# Designing a nanobody against a DUF5615 protein

The target is a bacterial DUF5615 domain-containing protein, and the binder is a nanobody with three binding loops, CDR1 to CDR3.

Target sequence: MQFLLDSCISSFAVRDLRSANYNALWIPEGGEDPGDEVIMRRALDENLILVTADKDFGELIFIYNKPHPAIIRLVDIPAKDQGKILLRLIEKHKDILEKKVIITVDRYRVRIRINE

Starting nanobody: QVQLVESGGGSVQAGGSLRLSCAASGKISDSDAAGWFRQAPGKEREGVAALLLALGFIYYADSVKGRFTVSLDNAKNTVYLQMNSLKPEDTALYYCAALNGYSYSVADPSDYQYWGQGTQVTVSA

Predicted complex (target, then binder):
């Protein structure tokens, strides 16, 4: 499994994933943020799991029906907690992360959608 | 199968404290969430406090924040609700509940599969 973390995901999450021996690419390390459509296309083309806290990806997927990678969306998760939450989500859901799944998590709920 | 048995309910004056216990027959830490709901006469069952065991978060209803504390004792396989600074509005039948699921909201009773029989808490003015 390889991950692409967008600019709204903290460096704590990047560190935690890499320390757990996951391949994690972080958008800020590649210069300026290229925008949501470019990020989604890269994740699709390179078979990366997209990790974001950005609500705008939902518009591209659900309103415009754009093709999407597997996505983990962290909502209202403190920066210092993002890494440990990601690791727990990956361990619990590794079997479905091979699919075009959208996992949305906040402090009170987990929502999983599987798109074909 | 997880069986849940609540205890520790009773009558107390306003400002008092009670501790509810929920003993589980199965290993409660294997659940995705476990916690407490309450139902007052004529009202809907509402979430009070819950442990998101898979993610490590704790939920509290706004009405109980700072007064109630939920916790798990893994060795005793028991979920606790410490209730301090009790008010007459806290009078209700209190239920322990647990859930397993891929998608859930921790405060939504319809997402919970396992329920205790309830323990009555009565707070007099």
């Amino acid at each position: 499994m390889q991950f692409l973390l967008d600019s709204c995901i903290s460096s704590f999450a990047v560190r935690d994933l890499r320390s757990a021996n996951y391949n994690a690419l972080w958008i800020p390390e590649g210069g300026e943020d290229p925008g949501d459509e470019v990020i989604m296309r890269r994740a699709l083309d390179e078979n990366l799991i997209l990790v974001t806290a950005d609500k705008d990806f939902g518009e591209l997927i659900f309103i415009y029906n754009k093709p999407h990678p597997a996505i983990i969306r962290l909502v209202d998760i403190p920066a210092k907690d993002q890494g440990k939450i990601l690791l727990r989500l990956i361990e619990k859901h590794k079997d479905i992360l091979e699919k075009k799944v959208i996992i949305t998590v906040d402090r009170y709920r987990v929502r999983i959608r599987i798109n074909e | 199968q997880v069986q849940l048995v609540e205890s520790g309910g009773g009558s107390v004056q306003a400002g008092g404290s009670l501790r509810l216990s929920c003993a589980a027959s199965g290993k409660i830490s294997d659940s995705d969430a476990a916690g407490w709901f309450r139902q007052a006469p004529g009202k809907e069952r509402e979430g009070v406090a819950a442990l998101l065991l898979a993610l490590g978060f704790i939920y509290y209803a706004d009405s109980v924040k700072g007064r109630f504390t939920v916790s798990l004792d893994n060795a005793k396989n028991t979920v606790y609700l410490q209730m301090n600074s009790l008010k007459p509005e806290d009078t209700a039948l209190y239920y322990c509940a647990a859930l397993n699921g891929y998608s859930y909201s921790v405060a939504d009773p319809s997402d919970y599969q396992y329920w205790g029989q309830g323990t009555q808490v009565t707070v007099s003015a």

The target's site combines a helical surface, including Ile85, Arg88, Leu89, Lys92 and His93, with a stretch from Val105 to Ile112 that forms two strands joined by a turn. Numbering is sequential along each chain, not by an antibody scheme. Every change is made in the nanobody, and target residues are identified as such.

All structures and changes in binding described here are predictions, with nothing measured. Each candidate is built from the running best, initially the starting nanobody, and compared with it.

## Ala54 to Leu

What does a longer hydrophobic side chain do at this CDR2 position?

Result: Predicted binding is about the same, and the change is not kept. Alanine only grazes target Arg88, whereas leucine rests against target Arg88 and Lys92. Meanwhile, binder Leu55 loses contact with target Leu89, which may cancel the gain.

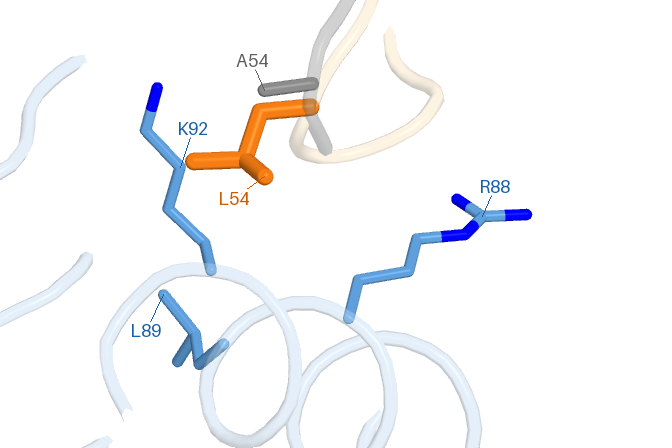
Ala54 to Leu beside target Arg88, Leu89 and Lys92, with the old side chain gray, the new one orange and target residues blue. Dashes in these pictures mark polar contacts in a single prediction; some don't hold up in repeat predictions, and the text doesn't count them.

## Tyr102 to Leu

How does an aliphatic side chain compare with a ring here in CDR3?

Result: Predicted binding is stronger, making this the running best. Tyrosine lies against target His93 and Ile112, while leucine keeps only the Ile112 contact. A compact, nonpolar side chain may simply fit better beside that isoleucine.

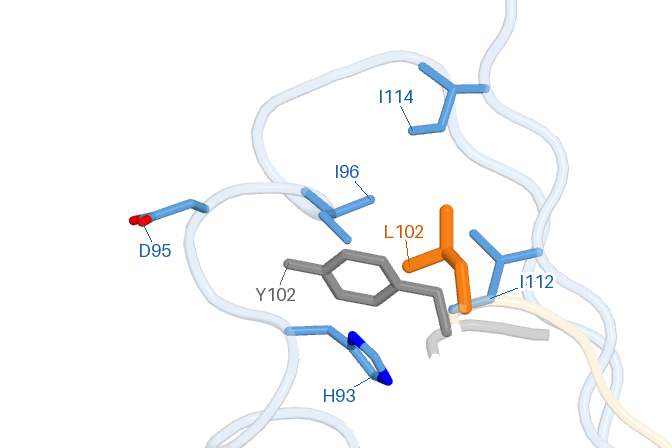
Tyr102 to Leu with target His93, Ile96 and Ile112.

## Ala54 to Leu, Gly101 to Ala, Ser110 to Lys

What happens when leucine in CDR2 accompanies two CDR3 changes?

Result: There is no clear shift in predicted binding, so none is kept. Leu54 adds target Arg88 to the Lys92 contact alanine now makes, but binder Leu55 again leaves target Leu89. Binder positions 101 and 110 have no steady contact before or after.

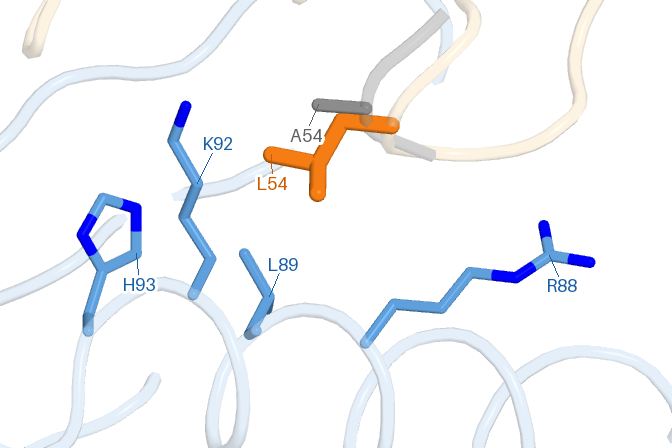
Ala54 to Leu with target Arg88, Leu89, Lys92 and His93.

## Asp32 to Gln, Phe57 to Gln, Val106 to Leu

What follows from changing a residue in each loop?

Result: Predicted binding is much weaker, and the candidate is dropped. No reliable bound arrangement emerges. Previously, Asp32 formed a salt bridge with target Lys92, Phe57 covered target Ile77, Ile85 and Arg107, and Val106 paired its backbone with target Tyr108. Glutamine supplies neither the charge nor the ring, but no single change can be blamed.

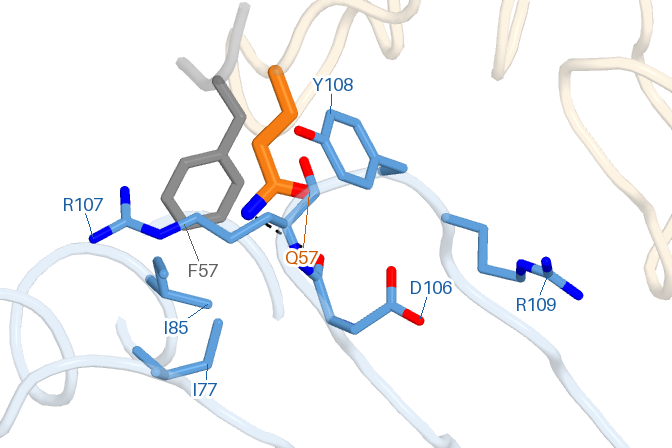
Phe57 to Gln with target Ile77, Ile85, Arg107 and Tyr108.

## Ser103 to Thr

What difference does one methyl group make in CDR3?

Result: It makes predicted binding far weaker, and serine stays. Serine donates or accepts a hydrogen bond at the backbone of target Ile112. Threonine loses that bond and presses against target Arg111 and Ile112, suggesting that its branch keeps the hydroxyl out of position.

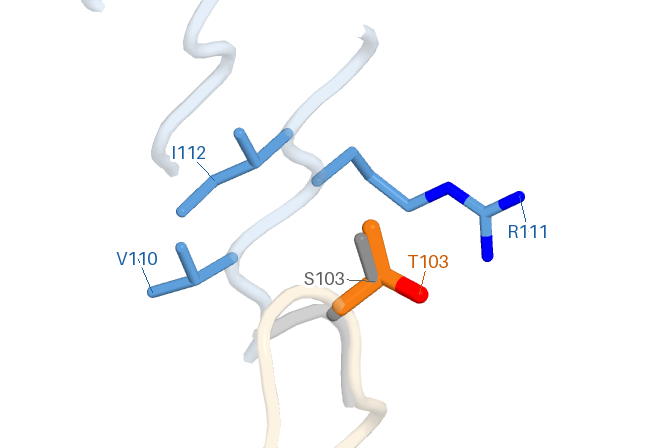
Ser103 to Thr with target Val110, Arg111 and Ile112.

## Asp30 to Asn, Ser105 to Asn

How do asparagines fare in CDR1 and CDR3?

Result: Predicted binding holds level, and neither is kept. Binder position 30 has no steady contact in either form. Asn105 retains serine's contact with target Arg109 and also reaches target Tyr108, with no evident benefit.

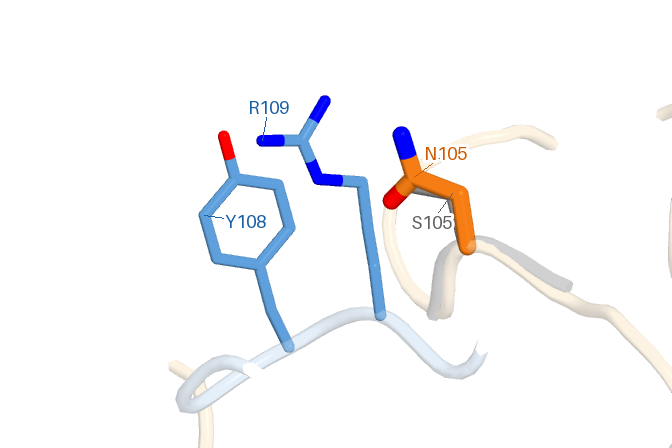
Ser105 to Asn with target Tyr108 and Arg109.

## Asp32 to Lys

What does reversing this CDR1 charge do?

Result: Far weaker binding is predicted, so aspartate remains. The salt bridge to target Lys92 disappears, and the new lysine merely brushes target His93. Binder Leu55 and Ser103 gain contacts with target Val110 and Arg111, respectively, but these apparently cannot offset replacing attraction with like charge.

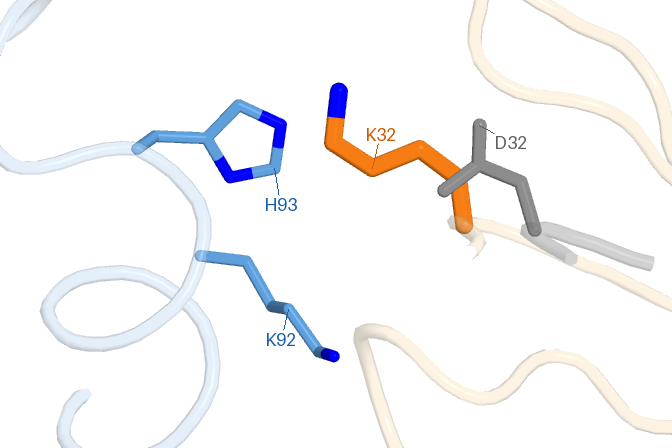
Asp32 to Lys with target Lys92 and His93.

## Tyr104 to Phe

What happens when this CDR3 ring loses its hydroxyl?

Result: Predicted binding is essentially unchanged, as is the running best. Both residues lie against target Val110 and share the same backbone hydrogen bonding with it. Neither interaction appears to need the hydroxyl.

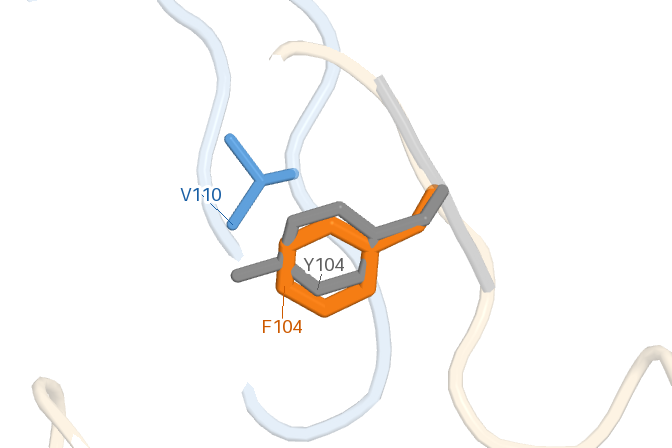
Tyr104 to Phe with target Val110.

## Ser31 to Thr, Gly101 to Ala, Tyr104 to Phe

How does that phenylalanine fare alongside added methyl groups in CDR1 and CDR3?

Result: The candidate has stronger predicted binding, and all three changes enter the running best. The contacts do not explain why. Phe104 meets target Val110 just as tyrosine did, and binder positions 31 and 101 still make no steady contact. Alanine could stiffen the loop, but the gain belongs to the combination.

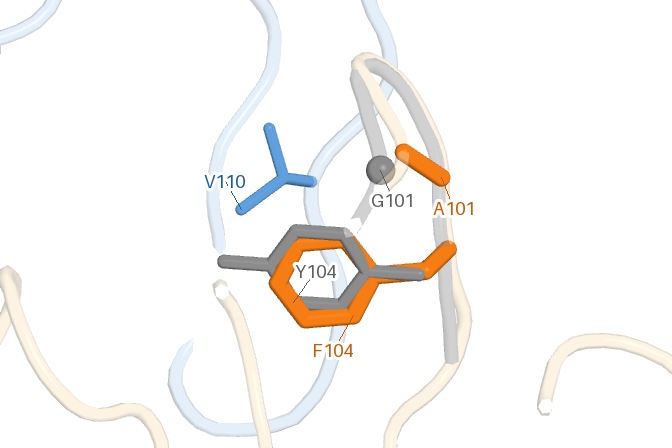
Tyr104 to Phe and Gly101 to Ala with target Val110.

## Ala54 to Asp, Ser103 to Ala

What comes of adding an acid to CDR2 and removing a hydroxyl from CDR3?

Result: Predicted binding is weaker, and both changes are discarded. Asp54 trades alanine's contact with target Lys92 for a salt bridge and backbone hydrogen bond to target Arg88. Ala103 touches target Arg111 and Ile112 but loses serine's hydrogen bond.

Neighbors shift too. Binder Leu55 leaves target Arg88 and Leu89 for Ile85, while binder Ala101 and Leu102 engage target Lys92, with Leu102 leaving target Ile112. These losses seem to outweigh the new charge pair.

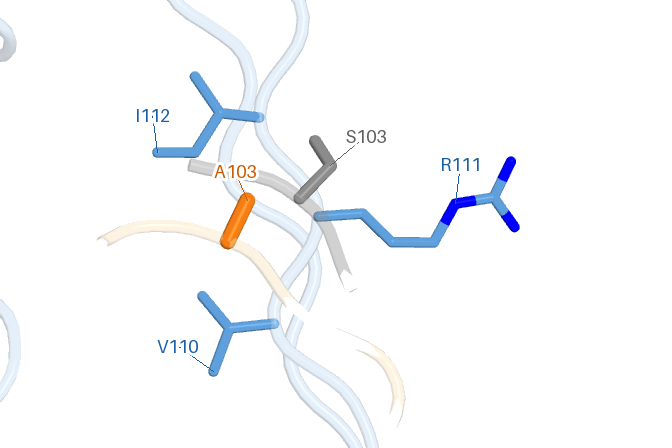
Ser103 to Ala with target Val110, Arg111 and Ile112.

## Ser103 to Leu

How does a hydrophobic side chain compare with this CDR3 serine?

Result: Much weaker predicted binding rules it out. The variant cannot be placed confidently on the target, so its contacts are unknown. Leucine has no hydroxyl to bond with the backbone of target Ile112, and its bulk may crowd the strand.

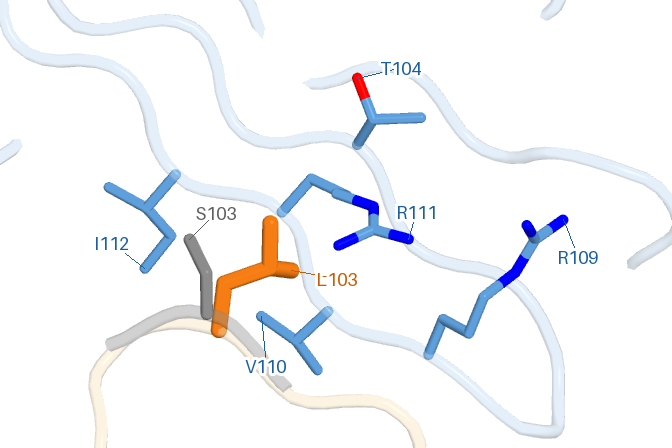
Ser103 to Leu, laid onto the earlier design's pose, with target Val110, Arg111 and Ile112.

## Ser103 to Thr, Ser105 to Thr, Val106 to Ala

What is the effect of reshaping these neighboring CDR3 residues together?

Result: Predicted binding is far weaker, and none is kept. Thr103 again touches target Arg111 and Ile112 without the hydrogen bond, while Thr105 preserves contact with target Arg109. Ala106 keeps backbone pairing with target Tyr108 but loses valine's packing. Binder Leu55 gains target Val105 and Val110. Given its earlier effect alone, Thr103 could account for the decline.

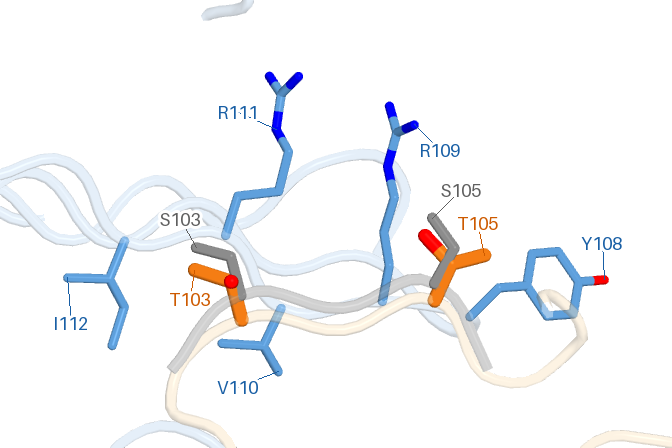
Ser103 to Thr and Ser105 to Thr with target Tyr108, Arg109, Arg111 and Ile112.

## Leu55 to Tyr

How does an aromatic side chain do at this CDR2 position?

Result: Binding is predicted to be weaker, so leucine stays. Tyrosine keeps the backbone hydrogen bond to target Arg88 and the contact with target Leu89, and adds target Ile85 and Val110. The contacts alone do not explain the loss, though a rigid ring with a polar tip may fit these nonpolar neighbors poorly.

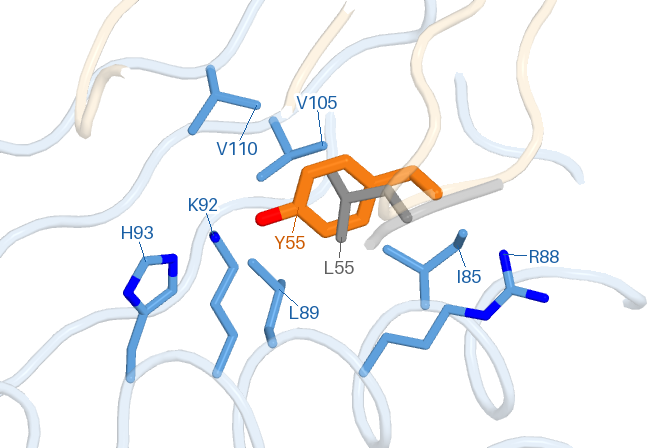
Leu55 to Tyr with target Ile85, Arg88, Leu89 and Val110.

## Leu52 to Phe, Ala54 to Arg, Phe57 to Ser

What happens when CDR2's ring is relocated and a positive charge is added?

Result: Predicted binding is weaker, leaving the running best in place. Phe52 extends leucine's contact with target Tyr108 to Arg107 and Val110. Ser57 hydrogen-bonds to the backbone of target Arg107 and touches Tyr108, but gives up target Ile77 and Ile85. Arg54 brings like charge near target Arg88 and Lys92, and binder Leu55 loses its hold on target Arg88 and Leu89. Repulsion and lost nonpolar contact may both contribute.

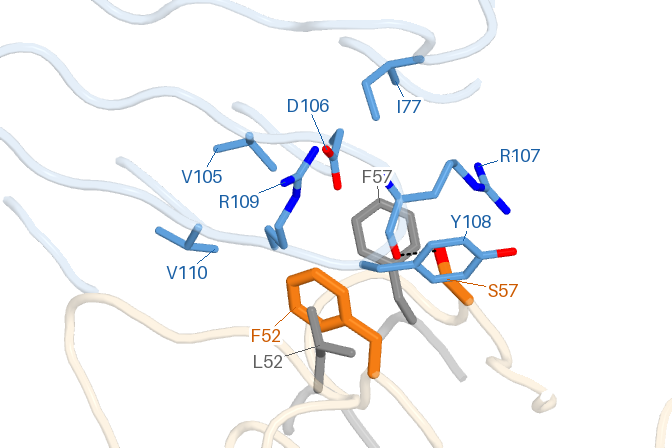
Phe57 to Ser and Leu52 to Phe with target Ile77, Arg107, Tyr108 and Val110.

## Leu52 to Gly, Ala54 to Leu

What does shifting a leucine two positions along CDR2 do?

Result: Predicted binding is stronger, and this pair joins the running best. Gly52 gives up contact with target Tyr108. Leu54 keeps alanine's contact with target Lys92 and adds packing and a backbone hydrogen bond with target Arg88. Binder Leu55 exchanges target Leu89 for Tyr108, Arg109 and Val110, while binder Phe57 loses target Ile77.

Leu54 gave no clear gain earlier, so glycine may open room for Leu55 to settle against the strand. Glycine is not tested alone, however.

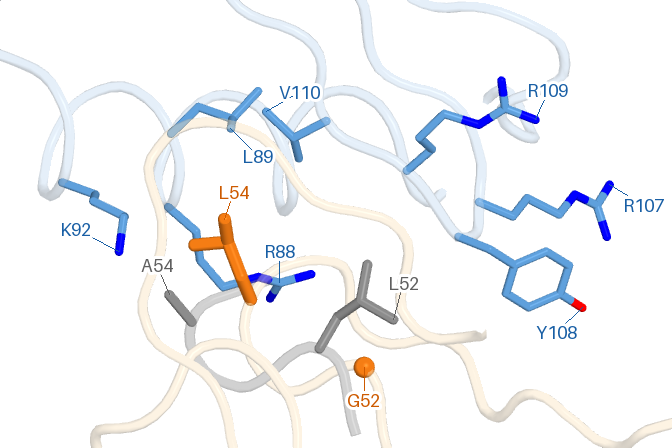
Ala54 to Leu and Leu52 to Gly with target Arg88, Lys92, Tyr108 and Val110.

## Leu53 to Asp, Ser103 to His, Ser105 to Met

How does an acid in CDR2 combine with larger side chains in CDR3?

Result: Predicted binding is much weaker, and the candidate is set aside. Leu53 scarcely reached target Arg88, whereas Asp53 makes a backbone hydrogen bond to it and a salt bridge with target Lys92. His103 retains a hydrogen bond to the backbone of target Ile112 but also presses on target Arg111 and Ile112. Met105 still touches target Arg109.

In CDR2, Leu54 loses target Lys92, Leu55 its bond to target Arg88, and Phe57 target Ile85. Histidine's bulk or this rearrangement could be responsible.

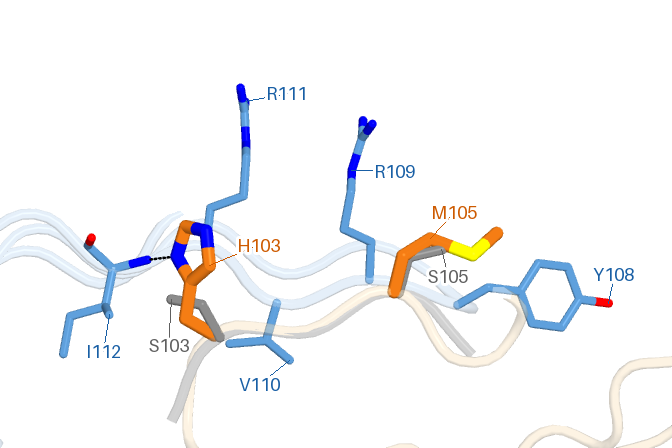
Ser103 to His and Ser105 to Met with target Arg109, Arg111 and Ile112.

## The resulting design

The best design overall carries Ser31 to Thr, Leu52 to Gly, Ala54 to Leu, Gly101 to Ala, Tyr102 to Leu and Tyr104 to Phe. Its predicted binding is far stronger than the starting nanobody's, with a confidently modelled interface.

Final sequence: QVQLVESGGGSVQAGGSLRLSCAASGKISDTDAAGWFRQAPGKEREGVAALGLLLGFIYYADSVKGRFTVSLDNAKNTVYLQMNSLKPEDTALYYCAALNALSFSVADPSDYQYWGQGTQVTVSA

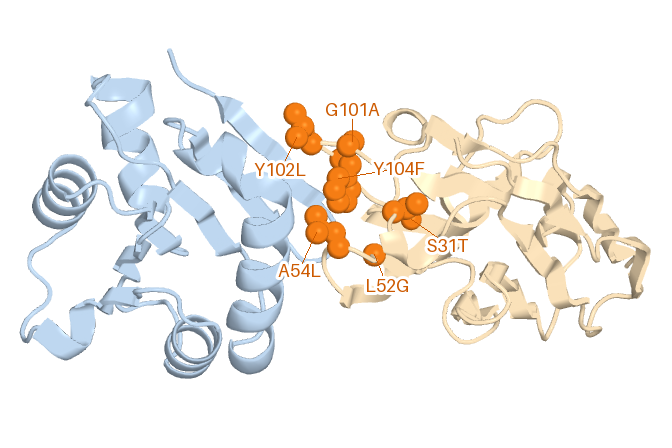
The whole final complex, with the target pale blue, the binder pale orange and side chains that differ from the start as orange spheres.

## What this target wants from a binder

The predictions favor a CDR3 that runs along the target's strand, with the backbones of binder Phe104 and Val106 paired to target Val110 and Tyr108. Binder position 103 seems to need serine's small size and hydroxyl together, since every candidate replacing it has weaker predicted binding. Leucine suits binder position 102, beside target Ile96 and Ile112, and either tyrosine or phenylalanine serves at 104.

In CDR2, the favored arrangement combines Gly52 with Leu54 against target Arg88 and Lys92, and Leu55 against target Val105 and Tyr108 through Val110. Binder Phe57 spans target Pro78, Asp81, Ile85, Arg107 and Tyr108, and binder Tyr59 also rests on that tyrosine. In CDR1, Asp32 supplies a negative partner for target Lys92.

The predictions argue against positive charge near target Arg88 and Lys92, extra bulk at binder position 103 and tyrosine at binder position 55. Polar replacements for binder Phe57 also fare poorly, though they appear only in combinations. Added contacts, even salt bridges, do not ensure stronger predicted binding when existing ones are disturbed.